User: The target is a ribbon-helix-helix domain-containing protein from Burkholderiales: MCEIFIRANAQSYACESRSMRLHGVATSVRLESLFWRVLEDIAARDGMRVAQLIERLYDELVEYRGEAANFTSFLRVCCLRYQMLRADGRISADPGTRVRSLDAADVFEGLAEDLYDPRPLHAAA

The starting minibinder is: GEKERRIARVFAQLRRAYITAVRVIPEKIGPDDGSATPEEEAEYRAAFERFFGILAEHQALVAS

The two are predicted to dock like this:
């Protein structure tokens, strides 16, 4: 099941809540279905379950910021950055390629760079 | 040629949509930090809907 975003529909934007254990604590995470599918793609590429990926991202966020406030928004940003890196050719489309660039430090550094954008005005056409 | 120029133009659109989304989403961070108003929720939904719409267009162009 590889072609997740060829046709989006209303269900793709519907929120889903999933219960999981993060470090043994029962946690409920609510995200739009599109983001769940991106997280599933990332997890599969790294050879882990979605819950394991989310737990890793939680730990990285806590390490970077000292807390996990706004964790679901962080997950959404991770998903967007993953898709940008794939589109930019910096992450292979092949399912076997590991995704290392989702470390919290890389996400926040990339976010800061993206927010400050002295973009050459369309260096491309 | 023309396909490559179109891919580049759509990618530039995608990058702009990404920048917009990442600025909006952190600002409207999660329900535990103060709930988004209906207008704020519509804003961030529009931002990531636009991003994914352009992403689908880009993916289709690259694959064609």
């Amino acid at each position: 099941m590889c072609e997740i975003f060829i046709r989006a529909n209303a269900q793709s934007y519907a929120c889903e809540s999933r219960s999981m254990r993060l470090h043994g604590v029962a946690t409920s995470v609510r995200l739009e279905s599109l983001f769940w599918r991106v997280l599933e793609d990332i997890a599969a590429r790294d050879g882990m379950r979605v819950a394991q990926l989310i737990e890793r991202l939680y730990d990285e966020l806590v390490e970077y910021r000292g807390e996990a406030a706004n964790f679901t928004s962080f997950l959404r940003v991770c998903c967007l950055r993953y898709q940008m890196l794939r589109a930019d050719g910096r992450i292979s489309a092949d399912p076997g390629t590991r995704v290392r660039s989702l470390d919290a430090a890389d996400v926040f550094e990339g976010l800061a760079e993206d927010l400050y954008d002295p973009r050459p005005l369309h260096a491309a056409a | 040629g023309e396909k490559e120029r179109r891919i580049a133009r759509v990618f530039a659109q995608l990058r702009r949509a990404y920048i917009t989304a990442v600025r909006v989403i952190p600002e409207k961070i999660g329900p535990d930090d103060g709930s988004a108003t209906p207008e704020e929720e519509a804003e961030y939904r529009a931002a990531f809907e636009r991003f994914f719409g352009i992403l689908a267009e880009h993916q289709a162009l690259v694959a064609s």

Nothing here is measured; every structure and effect on binding is a model's prediction.

The first step pairs R15L with D33S. Binder R15 touches target M84 and forms a salt bridge with D114, while binder loop residue D33 has no lasting contact. Is the target held more firmly?

Reply: No, far less firmly in the prediction, so the starting design remains the incumbent. No reliable bound arrangement emerges. Losing the salt bridge is a plausible cause, though the two mutations aren't separated.

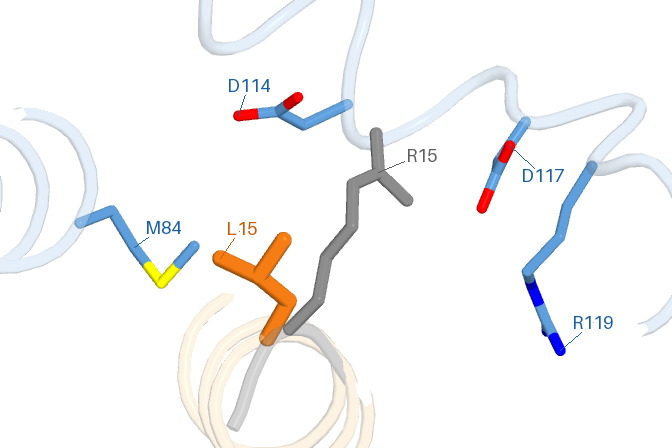
R15L overlaid on the earlier pose, with the old side chain gray, the new one orange, and target M84, D114, D117 and R119 blue. Each close-up shows one of several predicted models, with close polar atoms joined by dashes; some don't hold up in repeat predictions, and the text doesn't count them.

User: In binder helix 1, F11 rests against target M84, A87 and D88, and I25 against target S73 and R76. Rate F11Y with I25V: helps, hurts, or neutral?

Reply: Neutral, as modelled, so neither is kept. Tyrosine adds a hydrogen bond to target D88, while the shorter valine loses target R76. These effects may cancel.

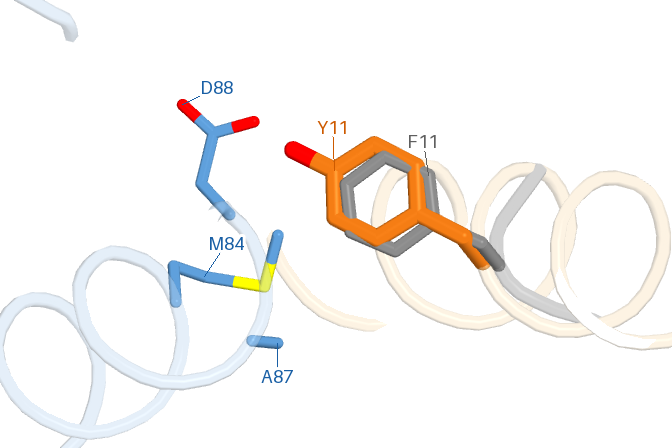
F11Y beside target M84, A87 and D88.

User: In binder helix 2, F51 contacts target L80, Q83 and M84, and F52 contacts target F5, L34, F35, V38 and L80. After F51Y and F52L, is binding more or less avid?

Reply: Far less avid, by prediction, and both are dropped. Tyrosine keeps those neighbors and hydrogen-bonds to target L80's backbone, but leucine reaches only target Y13 and L34. It probably underfills the hydrophobic pocket.

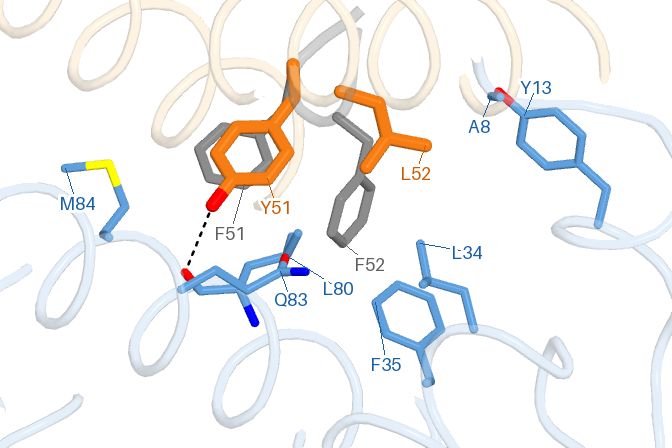
F51Y and F52L among target Y13, L34, F35, L80, Q83 and M84.

User: Binder Q59, in helix 2, only grazes target F5 and Q83. I'm curious whether Q59R gives a firmer hold.

Reply: Yes, a firmer one is predicted, making this the incumbent. Arginine hydrogen-bonds to target Q83. Its long reach seems to gain enough to outweigh the like charge of nearby target R86.

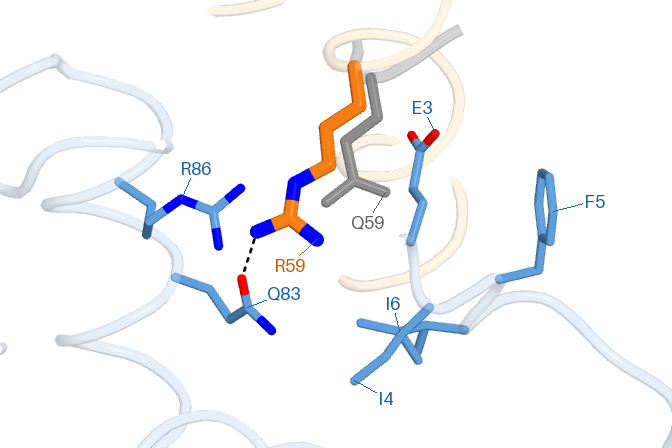
Q59R near target F5, Q83 and R86.

User: Does F11T, removing the binder's ring from target M84, A87 and D88, help, hurt, or do neither?

Reply: Neither, in the model, so F11 stays. Threonine hardly reaches that patch, while binder H58 gains a hydrogen bond to target A87's backbone. The ring appears dispensable.

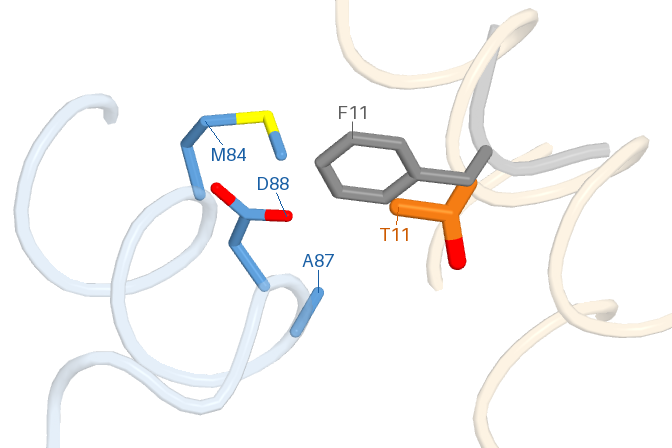
F11T facing target M84, A87 and D88.

User: Binder F51 lies against target L80, Q83 and M84, and F52 against target L34, F35 and L80. Do F51M and F52L together raise or lower avidity?

Reply: They lower predicted avidity sharply and are discarded. The binder cannot be placed with confidence, so there are no new contacts to interpret. Both poor results with F52L cast suspicion on it, though neither isolates it.

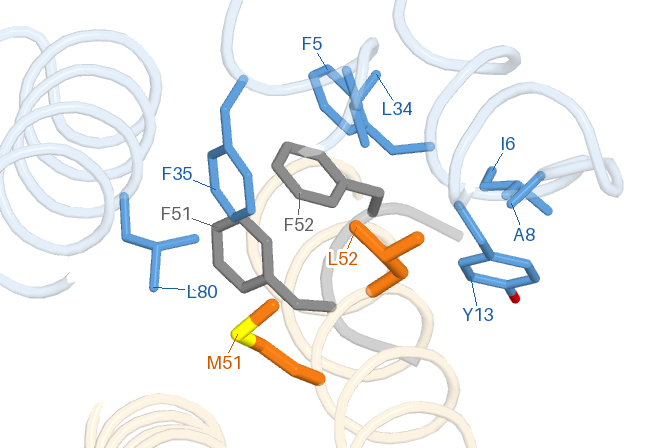
F51M and F52L with target F5, Y13, L34, F35 and L80.

User: G34A changes a binder loop residue with no stable contact, and F51Y changes the ring on target L80, Q83 and M84. Does the pair grip more firmly than the incumbent?

Reply: No, less firmly as computed, so the incumbent stands. Tyrosine hydrogen-bonds to the backbones of target L80 and M84 but nestles only against L80, and binder V22 loses target L111. A hydroxyl may suit this greasy spot poorly, although G34A could contribute.

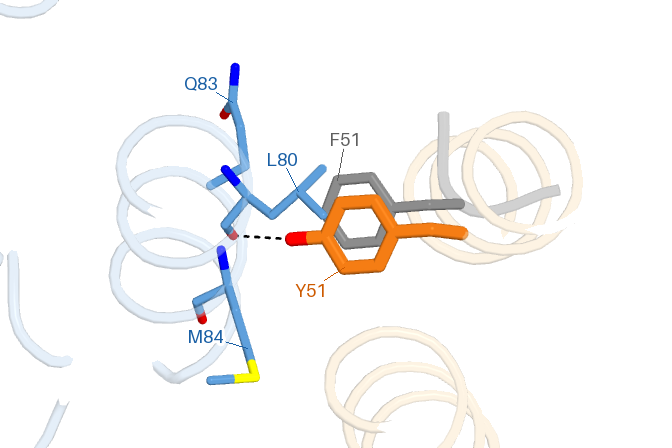
F51Y against target L80, Q83 and M84.

User: How would you rate F11M, again replacing the binder's ring on target M84, A87 and D88?

Reply: Neutral in the prediction, and not adopted. Methionine keeps target A87 and D88 but gives up M84, further suggesting a tolerant position.

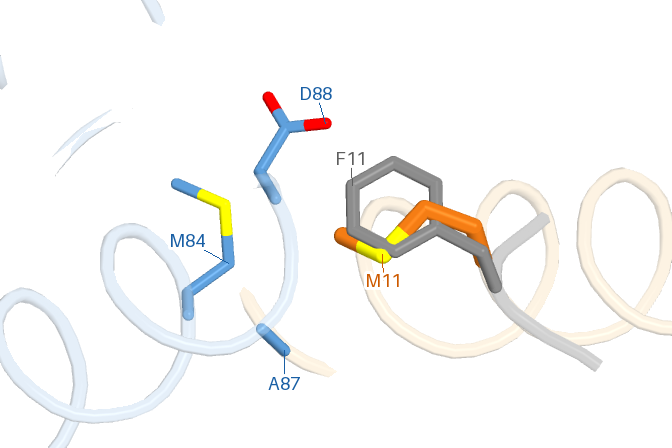
F11M alongside target M84, A87 and D88.

User: Binder E49, in helix 2, leans on target Y13. After E49F, does the binder hold on more or less avidly?

Reply: Apparently neither; modelled binding looks unchanged, and the mutation is left behind. Phenylalanine meets target N9, S12, Y13 and L34, and binder R45 gains a salt bridge to target E32. But the binder shifts, and its helix 1 loses target L111 and S73, perhaps offsetting the gains.

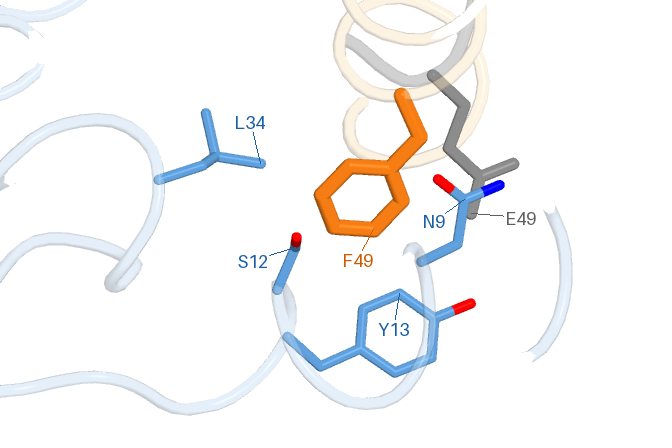
E49F amid target N9, S12, Y13 and L34.

User: Does F51M alone, at the binder's contact with target L80, Q83 and M84, leave the target more firmly bound?

Reply: No, about as firmly by prediction, so F51 remains. Methionine still covers target L80 and M84, suggesting that a flexible hydrophobic chain suffices. This points to F52L as the main liability when the two are combined.

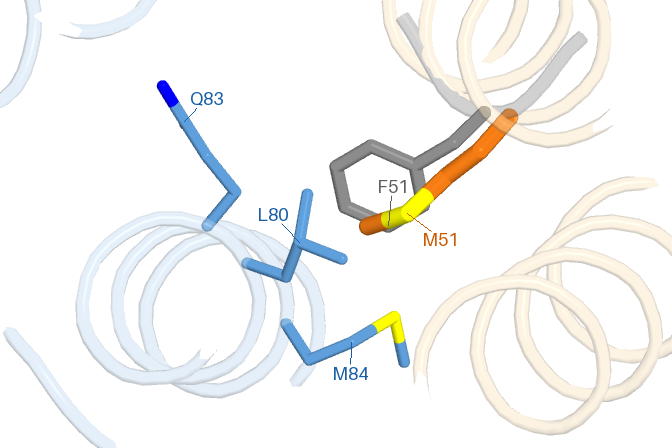
F51M next to target L80, Q83 and M84.

User: In binder helix 2, F48 touches target Y13, F35 and R76, and E49 touches target Y13. Rate F48Y with E49I: helps, hurts, or neutral?

Reply: Helps, according to the model, and both join the incumbent. Tyrosine settles against target E32, L34 and F35, while isoleucine keeps target Y13. The hydroxyl may suit the polar edge near E32, and isoleucine may match an aromatic neighbor better than glutamate does. Neither can be credited alone.

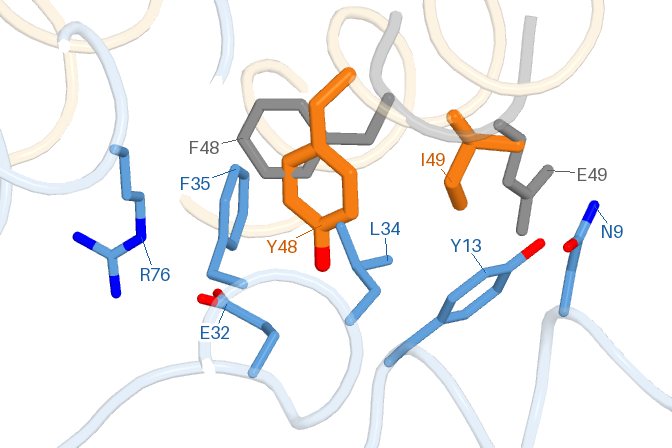
F48Y and E49I with target Y13, E32, L34, F35 and R76.

User: Binder F52 now sits among target L34, F35, V38 and L80. Is binding more or less avid after F52W?

Reply: Less avid, the prediction suggests, so F52 is retained. Tryptophan trades target F35 for Q83, and binder V22 loses target L80. The larger ring probably fits awkwardly, despite a new hydrogen bond from binder Y48 to target E32.

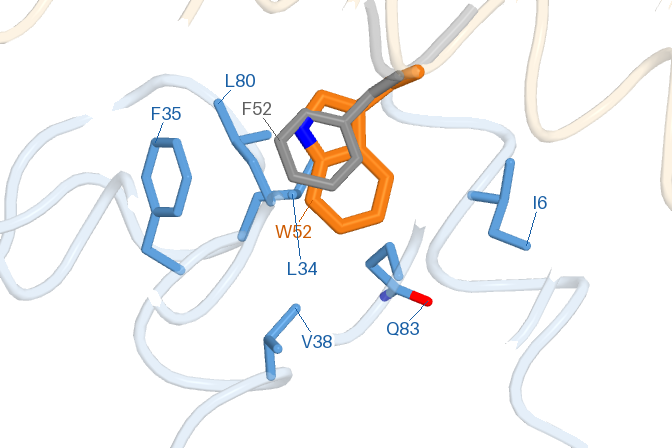
F52W among target L34, F35, V38, L80 and Q83.

User: Binder Q13 in helix 1 and I54 in helix 2 make no consistent target contact. Do Q13E and I54T tighten the hold?

Reply: No, the expected hold is much the same, and neither is kept. Both positions still lack a steady partner, which likely explains the indifference, though binder P26 loses target V77.

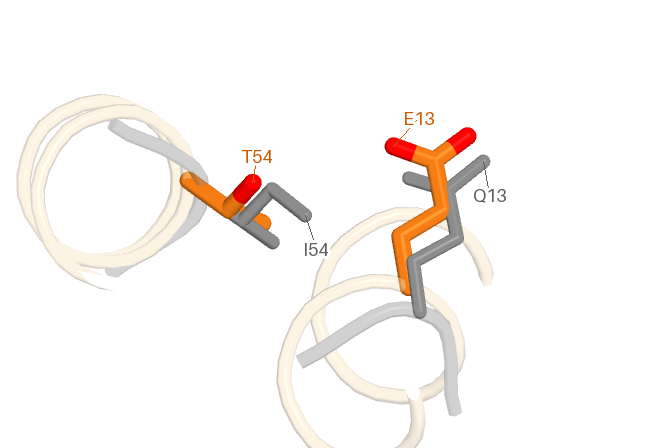
Q13E and I54T, with no target residue near enough to draw.

User: Binder A21, in helix 1, just brushes target L80. What is your rating of A21L?

Reply: Neutral as computed, so A21 stays. Leucine makes fuller contact with target L80, but binder Y18, V22 and P26 lose target R81, L80 and V77, respectively. The added bulk seems merely to redistribute packing.

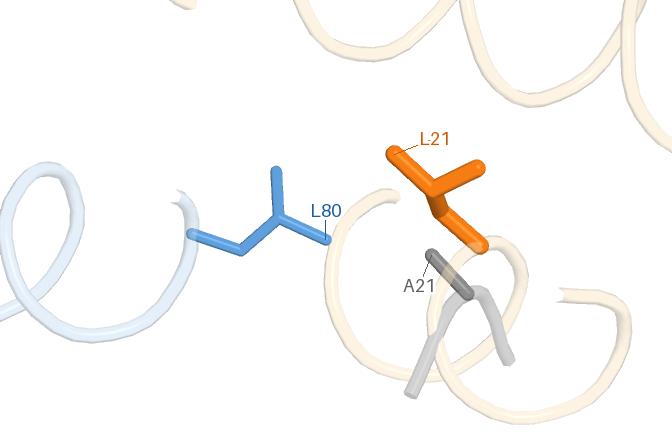
A21L beside target L80.

User: Binder I29, in helix 1, skims target S73 and R76, while F52 meets target L34, F35, V38 and L80. With I29L and F52W, does avidity rise or fall?

Reply: It is predicted to fall, leaving the incumbent in place. Leucine only grazes target N70, and tryptophan gains target Q83 but loses F35 and L80. Since F52W also fares worse alone, it is the likelier cause.

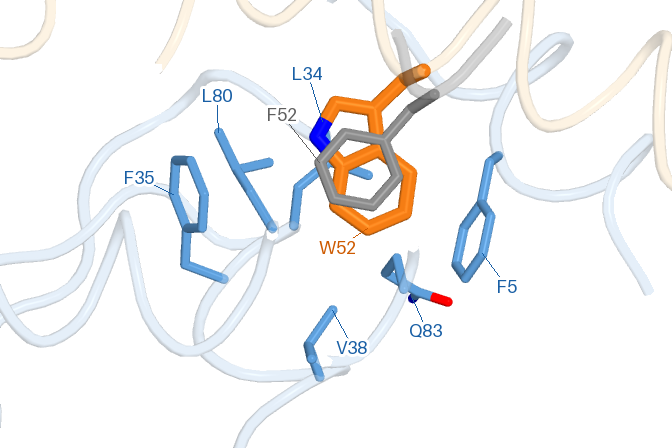
F52W with target F5, L34, F35, V38, L80 and Q83.

User: Binder loop residue P31 scarcely reaches target N70. I wonder whether P31G binds the target more firmly.

Reply: No, just as firmly in the model, and it isn't carried forward. The glycine backbone hydrogen-bonds to target N70, but extra loop flexibility may cancel the benefit.

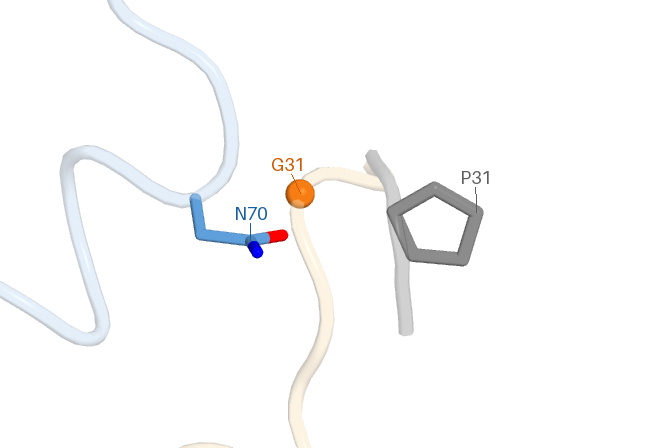
P31G near target N70.

User: Binder A8, in helix 1, has no regular target partner, and F11 covers target M84, A87 and D88. Is A8L with F11I helpful, harmful, or neutral?

Reply: Predicted neutral, so neither is adopted. Leucine finds no partner and isoleucine only skims the patch. Binder R15 gains a salt bridge to target D88, which may compensate.

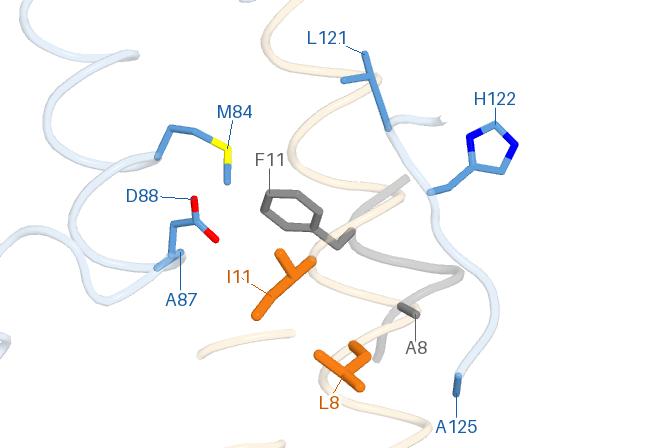
A8L and F11I with target M84, A87, D88 and L121.

User: Which design comes out best, and what does this target want from a binder?

Reply: The best carries Q59R, F48Y and E49I, with a confidently modelled interface and better predicted binding than the start: GEKERRIARVFAQLRRAYITAVRVIPEKIGPDDGSATPEEEAEYRAAYIRFFGILAEHRALVAS

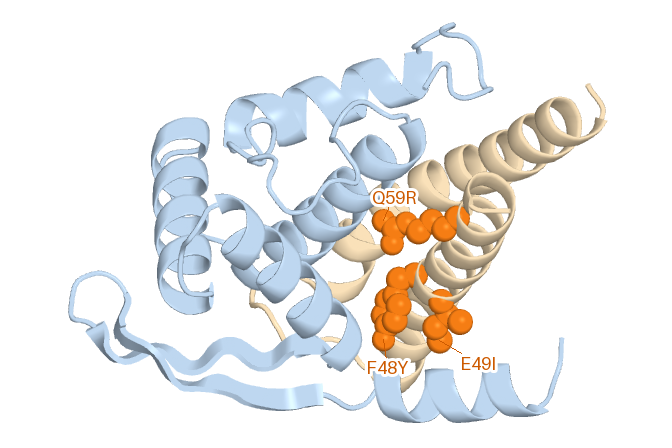
The final complex, with the target pale blue, the binder pale orange, and side chains that differ from the start as orange spheres.

The predictions favor two helices laying hydrophobic side chains over target L34, F35, V38, V77, L80 and M84. At binder position 52, phenylalanine appears to fit better than smaller leucine or larger tryptophan. Position 51 accepts phenylalanine or methionine, while tyrosine occurs only in pairs that fare worse. Around this core, the model prefers binder Y48 and I49 together, beside target E32 and Y13, and R59 hydrogen-bonding to target Q83.

In binder helix 1, L14, Y18, V22 and P26 supply packing, and Y18 hydrogen-bonds to target D114, though none of these is varied. Keeping R15 looks prudent, although it is only replaced alongside D33S and its starting salt bridge is absent from the final model. Position 11 tolerates varied side chains.

The predictions argue against resizing F52, and against assuming that more contact means tighter binding: added bulk at binder positions 21 and 49 brings no modelled gain when packing is lost elsewhere.